# Designing a nanobody against an archaeal (2Fe-2S)-binding protein

The target is a (2Fe-2S)-binding protein from Archaea, or possibly one domain of it. Its site combines a methionine-rich helix with neighbouring loops.

Target sequence: MAKVYIINDDKWVDVPDGENLGKLDGQSSILFACHEGVCGSCLSHIVEGKENLEEPSDYEKQMLEMMGASEDQRLLCITKIKGGEVKVKQ

Starting nanobody: EVQLVESGGGLVQPGGSLRLSCAASGRTDGTAFYGWFRQAPGKGRELVASINVILGIKYYPDSVEGRFTISRDNAKRMVYLQMNSLRAEDTAVYYCAALEVLGPYEPKKYWGQGTQVTVSS

Computed backbone of the complex, before any changes:
Amino acid sequence: MAKVYIINDDKWVDVPDGENLGKLDGQSSILFACHEGVCGSCLSHIVEGKENLEEPSDYEKQMLEMMGASEDQRLLCITKIKGGEVKVKQ
Amino acid sequence: EVQLVESGGGLVQPGGSLRLSCAASGRTDGTAFYGWFRQAPGKGRELVASINVILGIKYYPDSVEGRFTISRDNAKRMVYLQMNSLRAEDTAVYYCAALEVLGPYEPKKYWGQGTQVTVSS
Repeated sequence: MAKVYIINDDKWVDVPDGENLGKLDGQSSILFACHEGVCGSCLSHIVEGKENLEEPSDYEKQMLEMMGASEDQRLLCITKIKGGEVKVKQ
Repeated sequence: EVQLVESGGGLVQPGGSLRLSCAASGRTDGTAFYGWFRQAPGKGRELVASINVILGIKYYPDSVEGRFTISRDNAKRMVYLQMNSLRAEDTAVYYCAALEVLGPYEPKKYWGQGTQVTVSS
């Protein structure tokens, strides 16, 4: 089980290894809407554990570019966690 | 599949205003974003405005925030960039862009030919 710390909520949420972080929808205050990376609702900062996430796909990279995202931001709805621990904030 | 044609560039004095237009044609129903990029001589292409098609959310870098506004007229298939309070550093070729998503996670970006904006006294 991977673990995601939600800084906004001061809590940990368990997710299966290799799972899409869209799974956090309804389990935290992090906003989700489209679940397809196009709306930007799930855009979040990766505070720690970036190495535990799969690298962004070309699709995610292009979406992040159009949103003017910073280097520490990811679209959680299309981000997979490999395992271990990650800390995020929105 | 999407064709983009920019117009409205030209020479303008500092402090002036200019409105760029982008006509979109072809199949546009798969477009997720429209955007404006610019490229000054010797520099890379940079985003100056974009709009998410579904939610209408707009994005601007700090360098143009408050001065530039992106908008759309969906009925006319037009995308606009209103540029106010222009400065010499805004001099660049401005490009319209559309990001289309074909099928799941298959992005394709389309570019116009560009229009020159020159801000000089």

Numbering is sequential along each chain, not by an antibody scheme, and residues are the binder's unless marked as the target's. The target's helix presents Tyr59, Gln62, Met63, Glu65, Met66 and Met67, and its loops add Glu36, Val38, Cys39 and Ile78.

All structures and outcomes here are computed predictions about the interface, not measurements. Each mutant is made from and compared with the reference, the best design so far.

1. Ala32Arg/Ser50Ile/Ile57Leu. Ser50 in CDR2 rests against target Met66 and hydrogen-bonds to its backbone, Ile57 grazes target Cys39, and Ala32 has no lasting contact. The mutant ranks far worse. It cannot be placed reliably, perhaps because isoleucine at 50 adds bulk and forfeits the hydrogen bond.

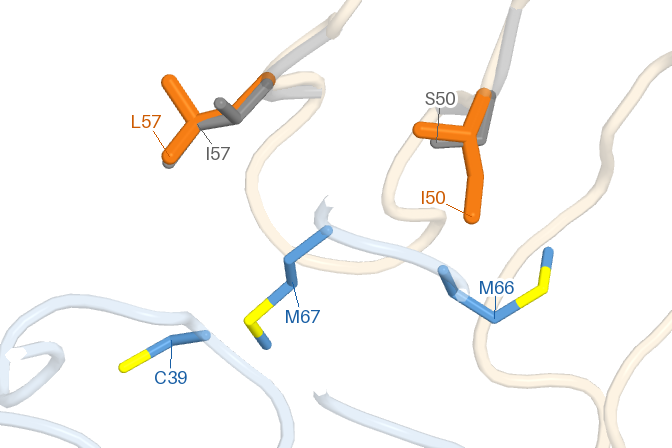
Ser50Ile/Ile57Leu overlaid on the reference pose, with old side chains gray, new ones orange, and target Cys39, Met66 and Met67 blue. Each close-up shows one of several predicted models, with close polar atoms joined by dashes; the text goes by what most predictions agree on, which may be fewer bonds.

2. Ser50Tyr/Tyr59Ile/Pro107Asn. Besides Ser50, this changes binder Tyr59, which lies against target Met67, and Pro107, which meets target Tyr59 and Gln62. The result is far worse, with no dependable binding mode. All three face the helix, so any could be responsible.

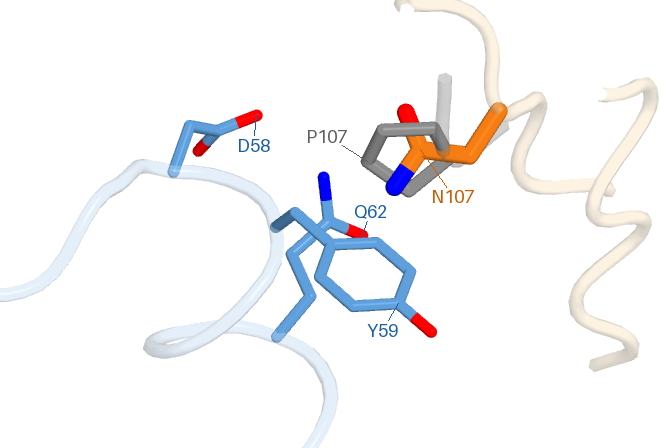
Pro107Asn overlaid on the reference pose, with target Asp58, Tyr59 and Gln62.

3. Glu100Lys. Glu100 in CDR3 makes no consistent target contact. This mutant ranks better and becomes the reference. Lysine finds no partner either, but Ala32 now touches target Val38. The charge reversal may suit this acidic target or subtly shift the loops.

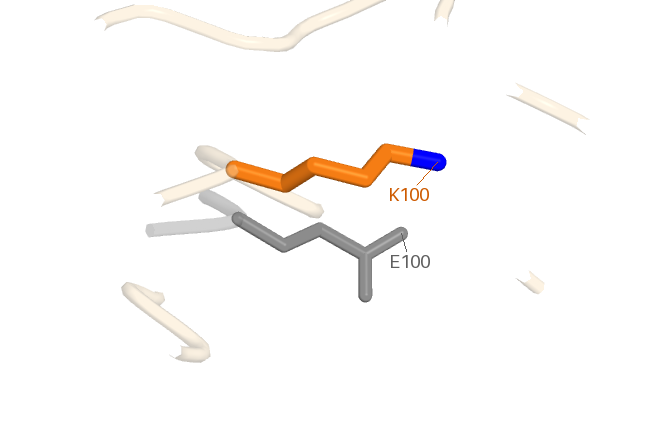
Glu100Lys, with no target residue close enough to draw.

4. Gly103Ser/Pro104Arg/Tyr105Phe. Of these CDR3 residues, only Tyr105 engages the target, at its Tyr59 and Ile78. The ranking is better, and all three replacements carry forward. Phe105 keeps those contacts and adds target Glu36, which Arg104 also brushes, while Ser103 stays free. A more hydrophobic ring or the added positive charge could explain the gain.

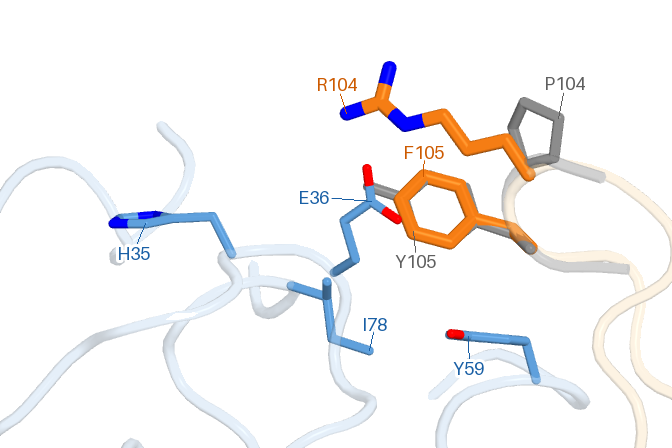
Pro104Arg/Tyr105Phe with target His35, Glu36, Tyr59 and Ile78.

5. Phe105Met. The ring sits against target Glu36, Tyr59 and Ile78. Methionine ranks worse. It retains only target Tyr59, suggesting that a flexible chain covers this patch less well than a broad, flat ring.

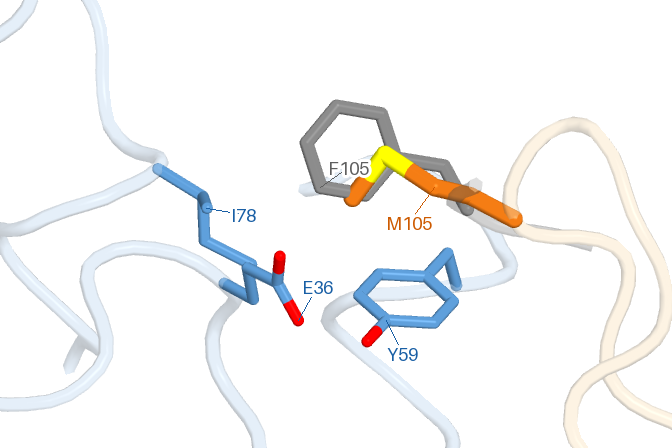
Phe105Met with target Glu36, Tyr59 and Ile78.

6. Asn52Asp/Leu55Ile/Phe105Met. Asn52 hydrogen-bonds to the backbone of target Val38, Leu55 leans on target Cys39, and Phe105 covers its patch. This combination ranks far worse and has no convincing placement. The drop exceeds that of Phe105Met alone, implicating CDR2, where aspartate lacks asparagine's hydrogen-bond donor.

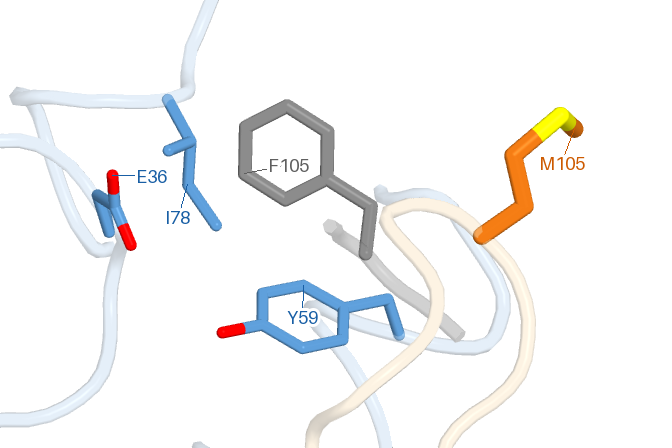
Phe105Met overlaid on the reference pose, with target Glu36, Tyr59 and Ile78.

7. Gly35Gln/Ser50Ala/Phe105Tyr. Gly35 just reaches target Met66, Ser50's partner, while Phe105 lies over by target Ile78. The mutant comes out far worse, its position uncertain. Tyrosine at 105 is tolerated in earlier designs, so crowding at 35 or losing Ser50's hydroxyl seems the likelier cause.

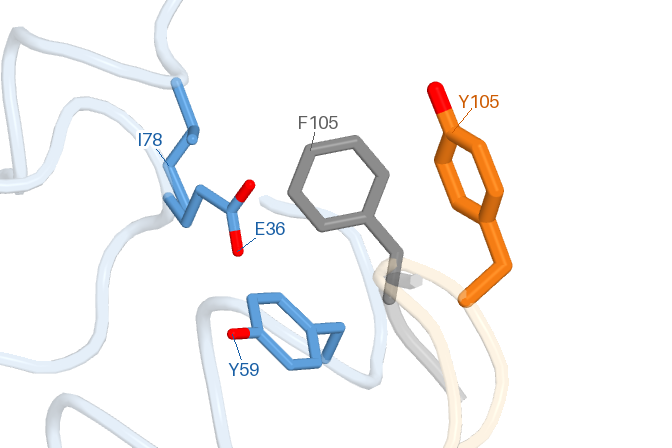
Phe105Tyr overlaid on the reference pose, with target Glu36, Tyr59 and Ile78.

8. Thr31Val. Thr31 in CDR1 has no stable target contact. The ranking is essentially unchanged, and the reference stays. Valine makes no lasting contact either, which probably explains the indifference.

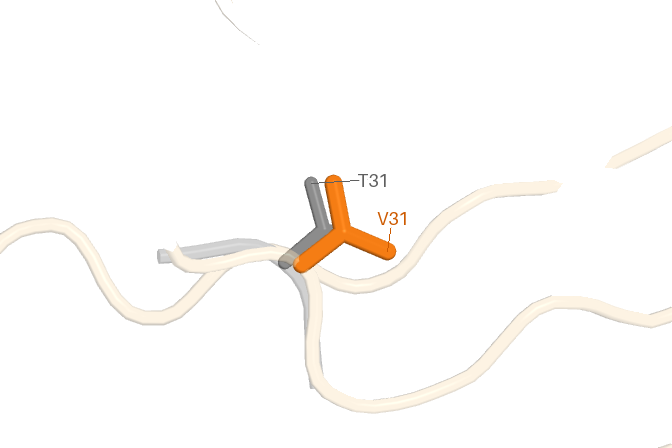
Thr31Val, with no target residue close enough to draw.

9. Leu55Glu/Arg104Glu/Pro107Glu. Leu55 contacts target Cys39, Arg104 skims target Glu36, and Pro107 rests on the helix. Together they rank far worse, and no reliable complex emerges. The new carboxylates plausibly repel the acidic site while removing nonpolar packing.

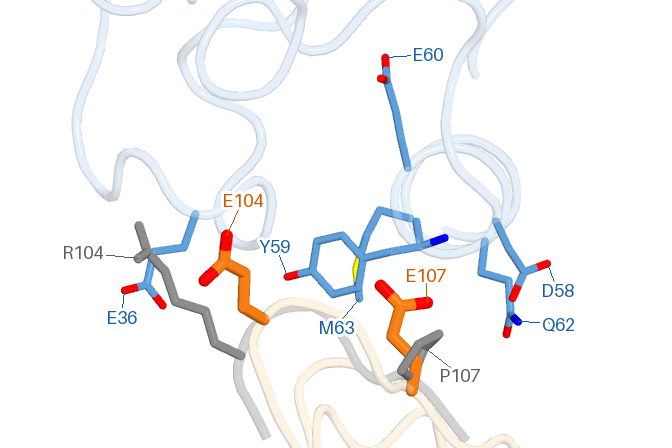
Arg104Glu/Pro107Glu overlaid on the reference pose, with target Glu36, Asp58, Tyr59, Glu60, Gln62 and Met63.

10. Phe33Gly/Gly35Ser/Phe105Met. Phe33 in CDR1 spans target Met63, Met66 and Met67, Gly35 borders target Met66, and Phe105 holds its usual patch. The outcome is far worse, without a trustworthy pose. Stripping the ring from the methionines probably compounds the cost of Phe105Met, though Ser35 may contribute.

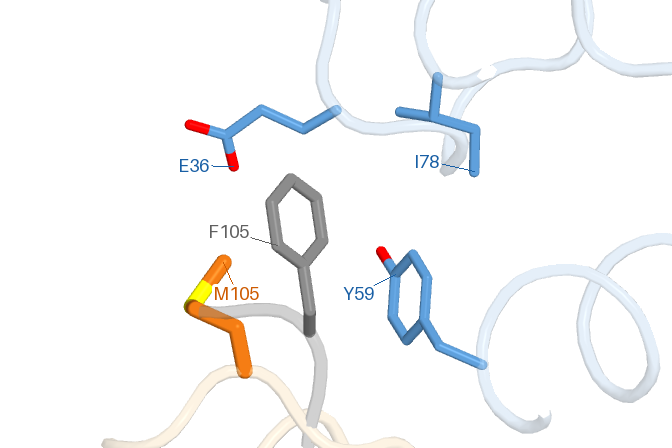
Phe105Met overlaid on the reference pose, beside target Glu36, Tyr59 and Ile78.

11. Asn52Tyr. Asn52 bonds to the backbone of target Val38. This single replacement ranks far worse. Tyrosine touches that valine without the hydrogen bond, and Ile54, Leu55 and binder Tyr59 lose target Val38, Cys39 and Gly68, respectively. Although Arg104 gains target Tyr59, the bulky ring appears to push CDR2 away.

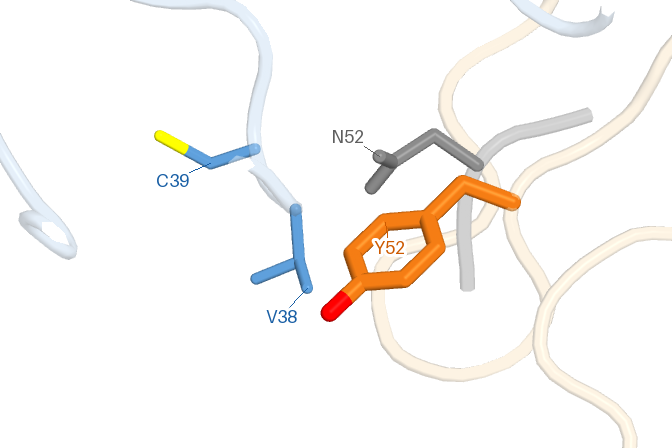
Asn52Tyr with target Val38 and Cys39.

12. Ser50Ile/Ile54Arg/Phe105Met. Ser50 holds target Met66, Ile54 meets target Val38, and Phe105 reaches target Ile78 and its neighbours. The mutant ranks far worse and cannot be positioned with confidence. Losing the serine's hydrogen bond is again a suspect, but is not tested alone.

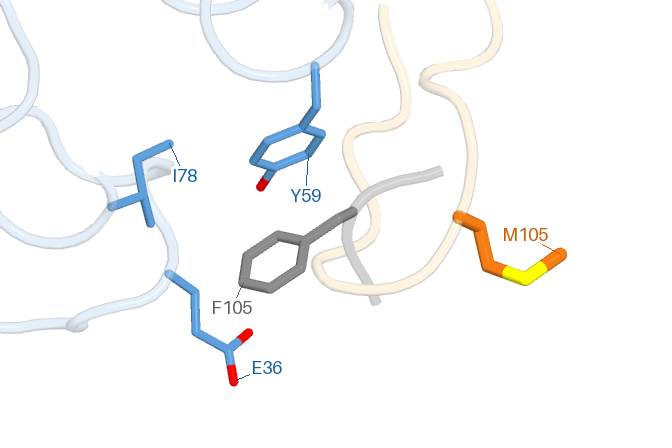
Phe105Met overlaid on the reference pose, near target Glu36, Tyr59 and Ile78.

13. Leu55Arg/Leu99Ile/Val101Glu. Leu55 touches target Cys39, Leu99 target Met63 and Met66, and Val101 target Tyr59. The ranking is far worse, with no clear binding mode. Charges at nonpolar contacts may be to blame, as may isoleucine's different branching.

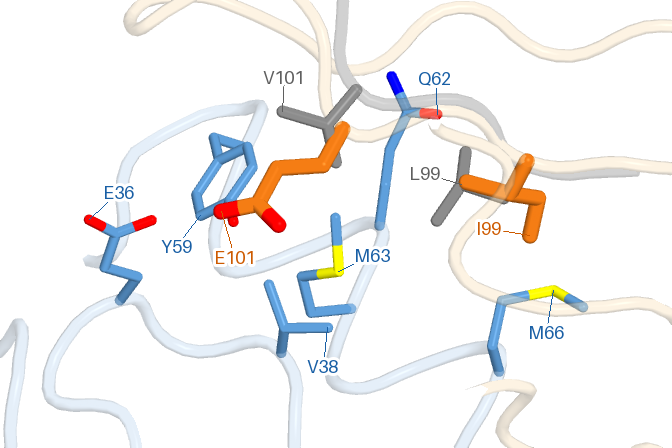
Leu99Ile/Val101Glu overlaid on the reference pose, with target residues including Tyr59, Met63 and Met66.

14. Thr31Val/Val53Ala/Ile57Thr. Thr31 and Val53 lack steady contacts, and Ile57 only grazes target Cys39. This mutant ranks better and takes over as the reference. None of the new residues holds the target, and Ile54 loosens from target Val38, so the contacts do not explain the gain. Thr31Val is neutral alone, which points tentatively to the smaller CDR2 side chains.

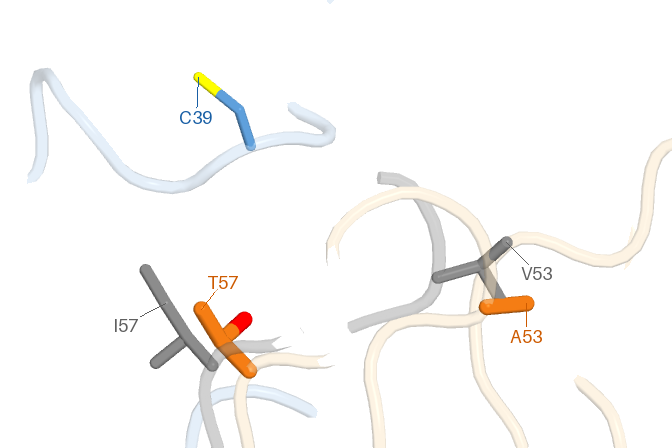
Val53Ala/Ile57Thr with target Cys39.

15. Asn52Leu/Ile54Phe/Pro107Leu. Asn52 bonds to target Val38, which Ile54 brushes, and Pro107 meets target Tyr59 and Gln62. The trio ranks far worse. Leu52 touches target Cys39, Phe54 has no partner, and Leu107 adds target Met63, but Leu55 and Val101 lose their contacts. The new packing apparently cannot offset these losses and the missing hydrogen bond.

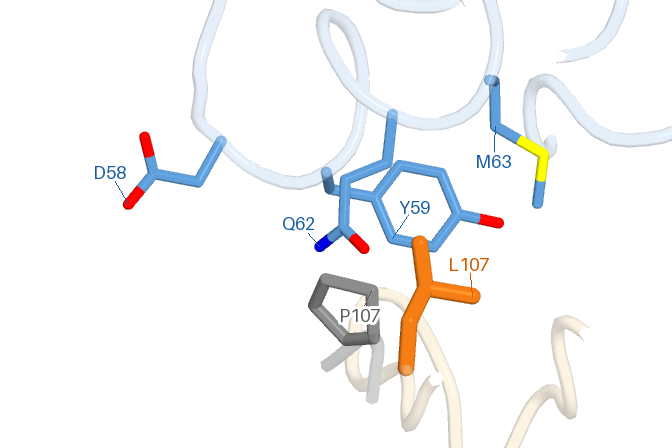
Pro107Leu with target Asp58, Tyr59, Gln62 and Met63.

16. Leu55Arg/Tyr59His/Leu99Tyr. Leu55 lies on target Cys39, binder Tyr59 on target Met67 and Gly68, and Leu99 on target Gln62, Met63 and Met66. The result is far worse. His59 keeps its partners, and contacts grow around the target's loop, including a hydrogen bond from Arg55 to target Ser41. However, Tyr99 loses target Gln62, Phe37 loses target Glu65, and Phe105 loses target Glu36 and Tyr59. The larger residue at 99 may unseat the binder from the helix.

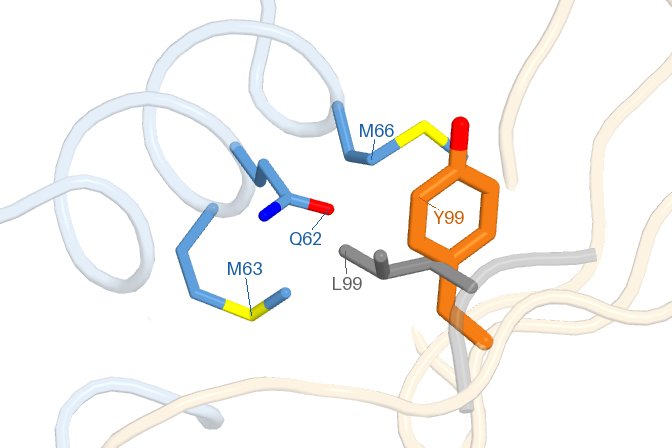
Leu99Tyr with target Gln62, Met63 and Met66.

17. Tyr59Ile/Leu99Tyr/Glu106Phe. Binder Tyr59 and Leu99 contact the target's methionines, while Glu106 skims target Tyr59. This mutant ranks far worse, with no credible placement. Crowding by Tyr99 would fit this result and the previous one, though neither isolates it.

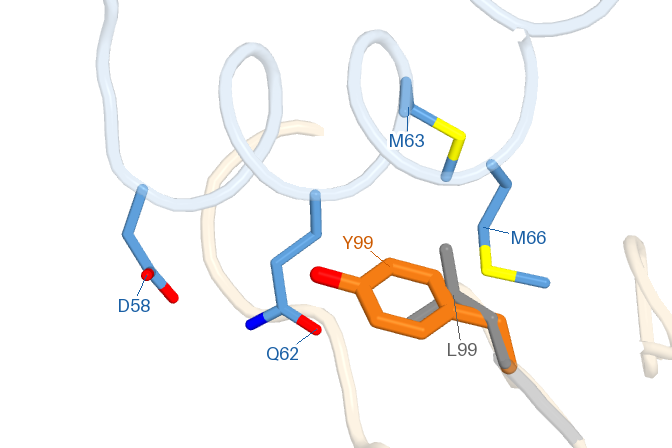
Leu99Tyr overlaid on the reference pose, with target Asp58, Gln62, Met63 and Met66.

The best design is mutant 14, which carries Thr31Val/Val53Ala/Ile57Thr/Glu100Lys/Gly103Ser/Pro104Arg/Tyr105Phe. It ranks far better than the start, and its confidently predicted interface includes a salt bridge from Arg104 to target Glu36.

Final sequence: EVQLVESGGGLVQPGGSLRLSCAASGRTDGVAFYGWFRQAPGKGRELVASINAILGTKYYPDSVEGRFTISRDNAKRMVYLQMNSLRAEDTAVYYCAALKVLSRFEPKKYWGQGTQVTVSS

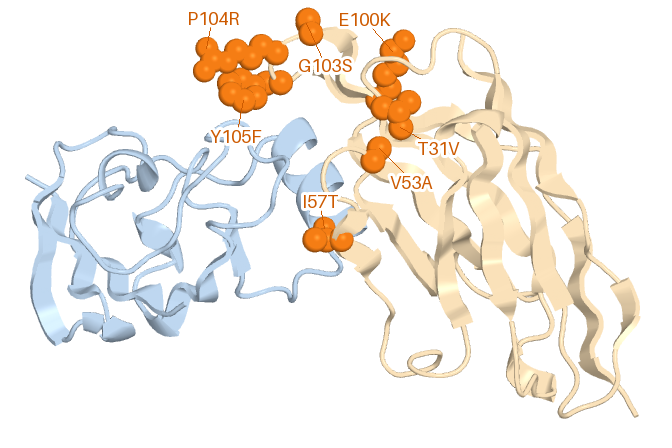
The final complex, with the target pale blue, the binder pale orange and side chains that differ from the start as orange spheres.

Against this target, the predictions favor hydrophobic cover for the helix's methionines, supplied by Phe33, Leu99, binder Tyr59 and framework residues Phe37 and Leu47. Val101, Pro107 and Phe105 gather around target Tyr59, with an aromatic ring preferred over methionine at 105. Small polar residues at 50 and 52 reach the target's backbone, with the most direct evidence for Asn52, while Leu55 covers target Cys39.

Positive charge appears to suit the surroundings: Arg104 and Lys109 pair with target Glu36 and Glu65, and Lys100 helps without a steady contact. The predictions argue against bulk at 52 and, less certainly because those replacements come in groups, against enlarging 35, 50 or 99, removing the Phe33 ring, or adding acidic residues at the interface. The favored route keeps the central contacts and adjusts the residues around them.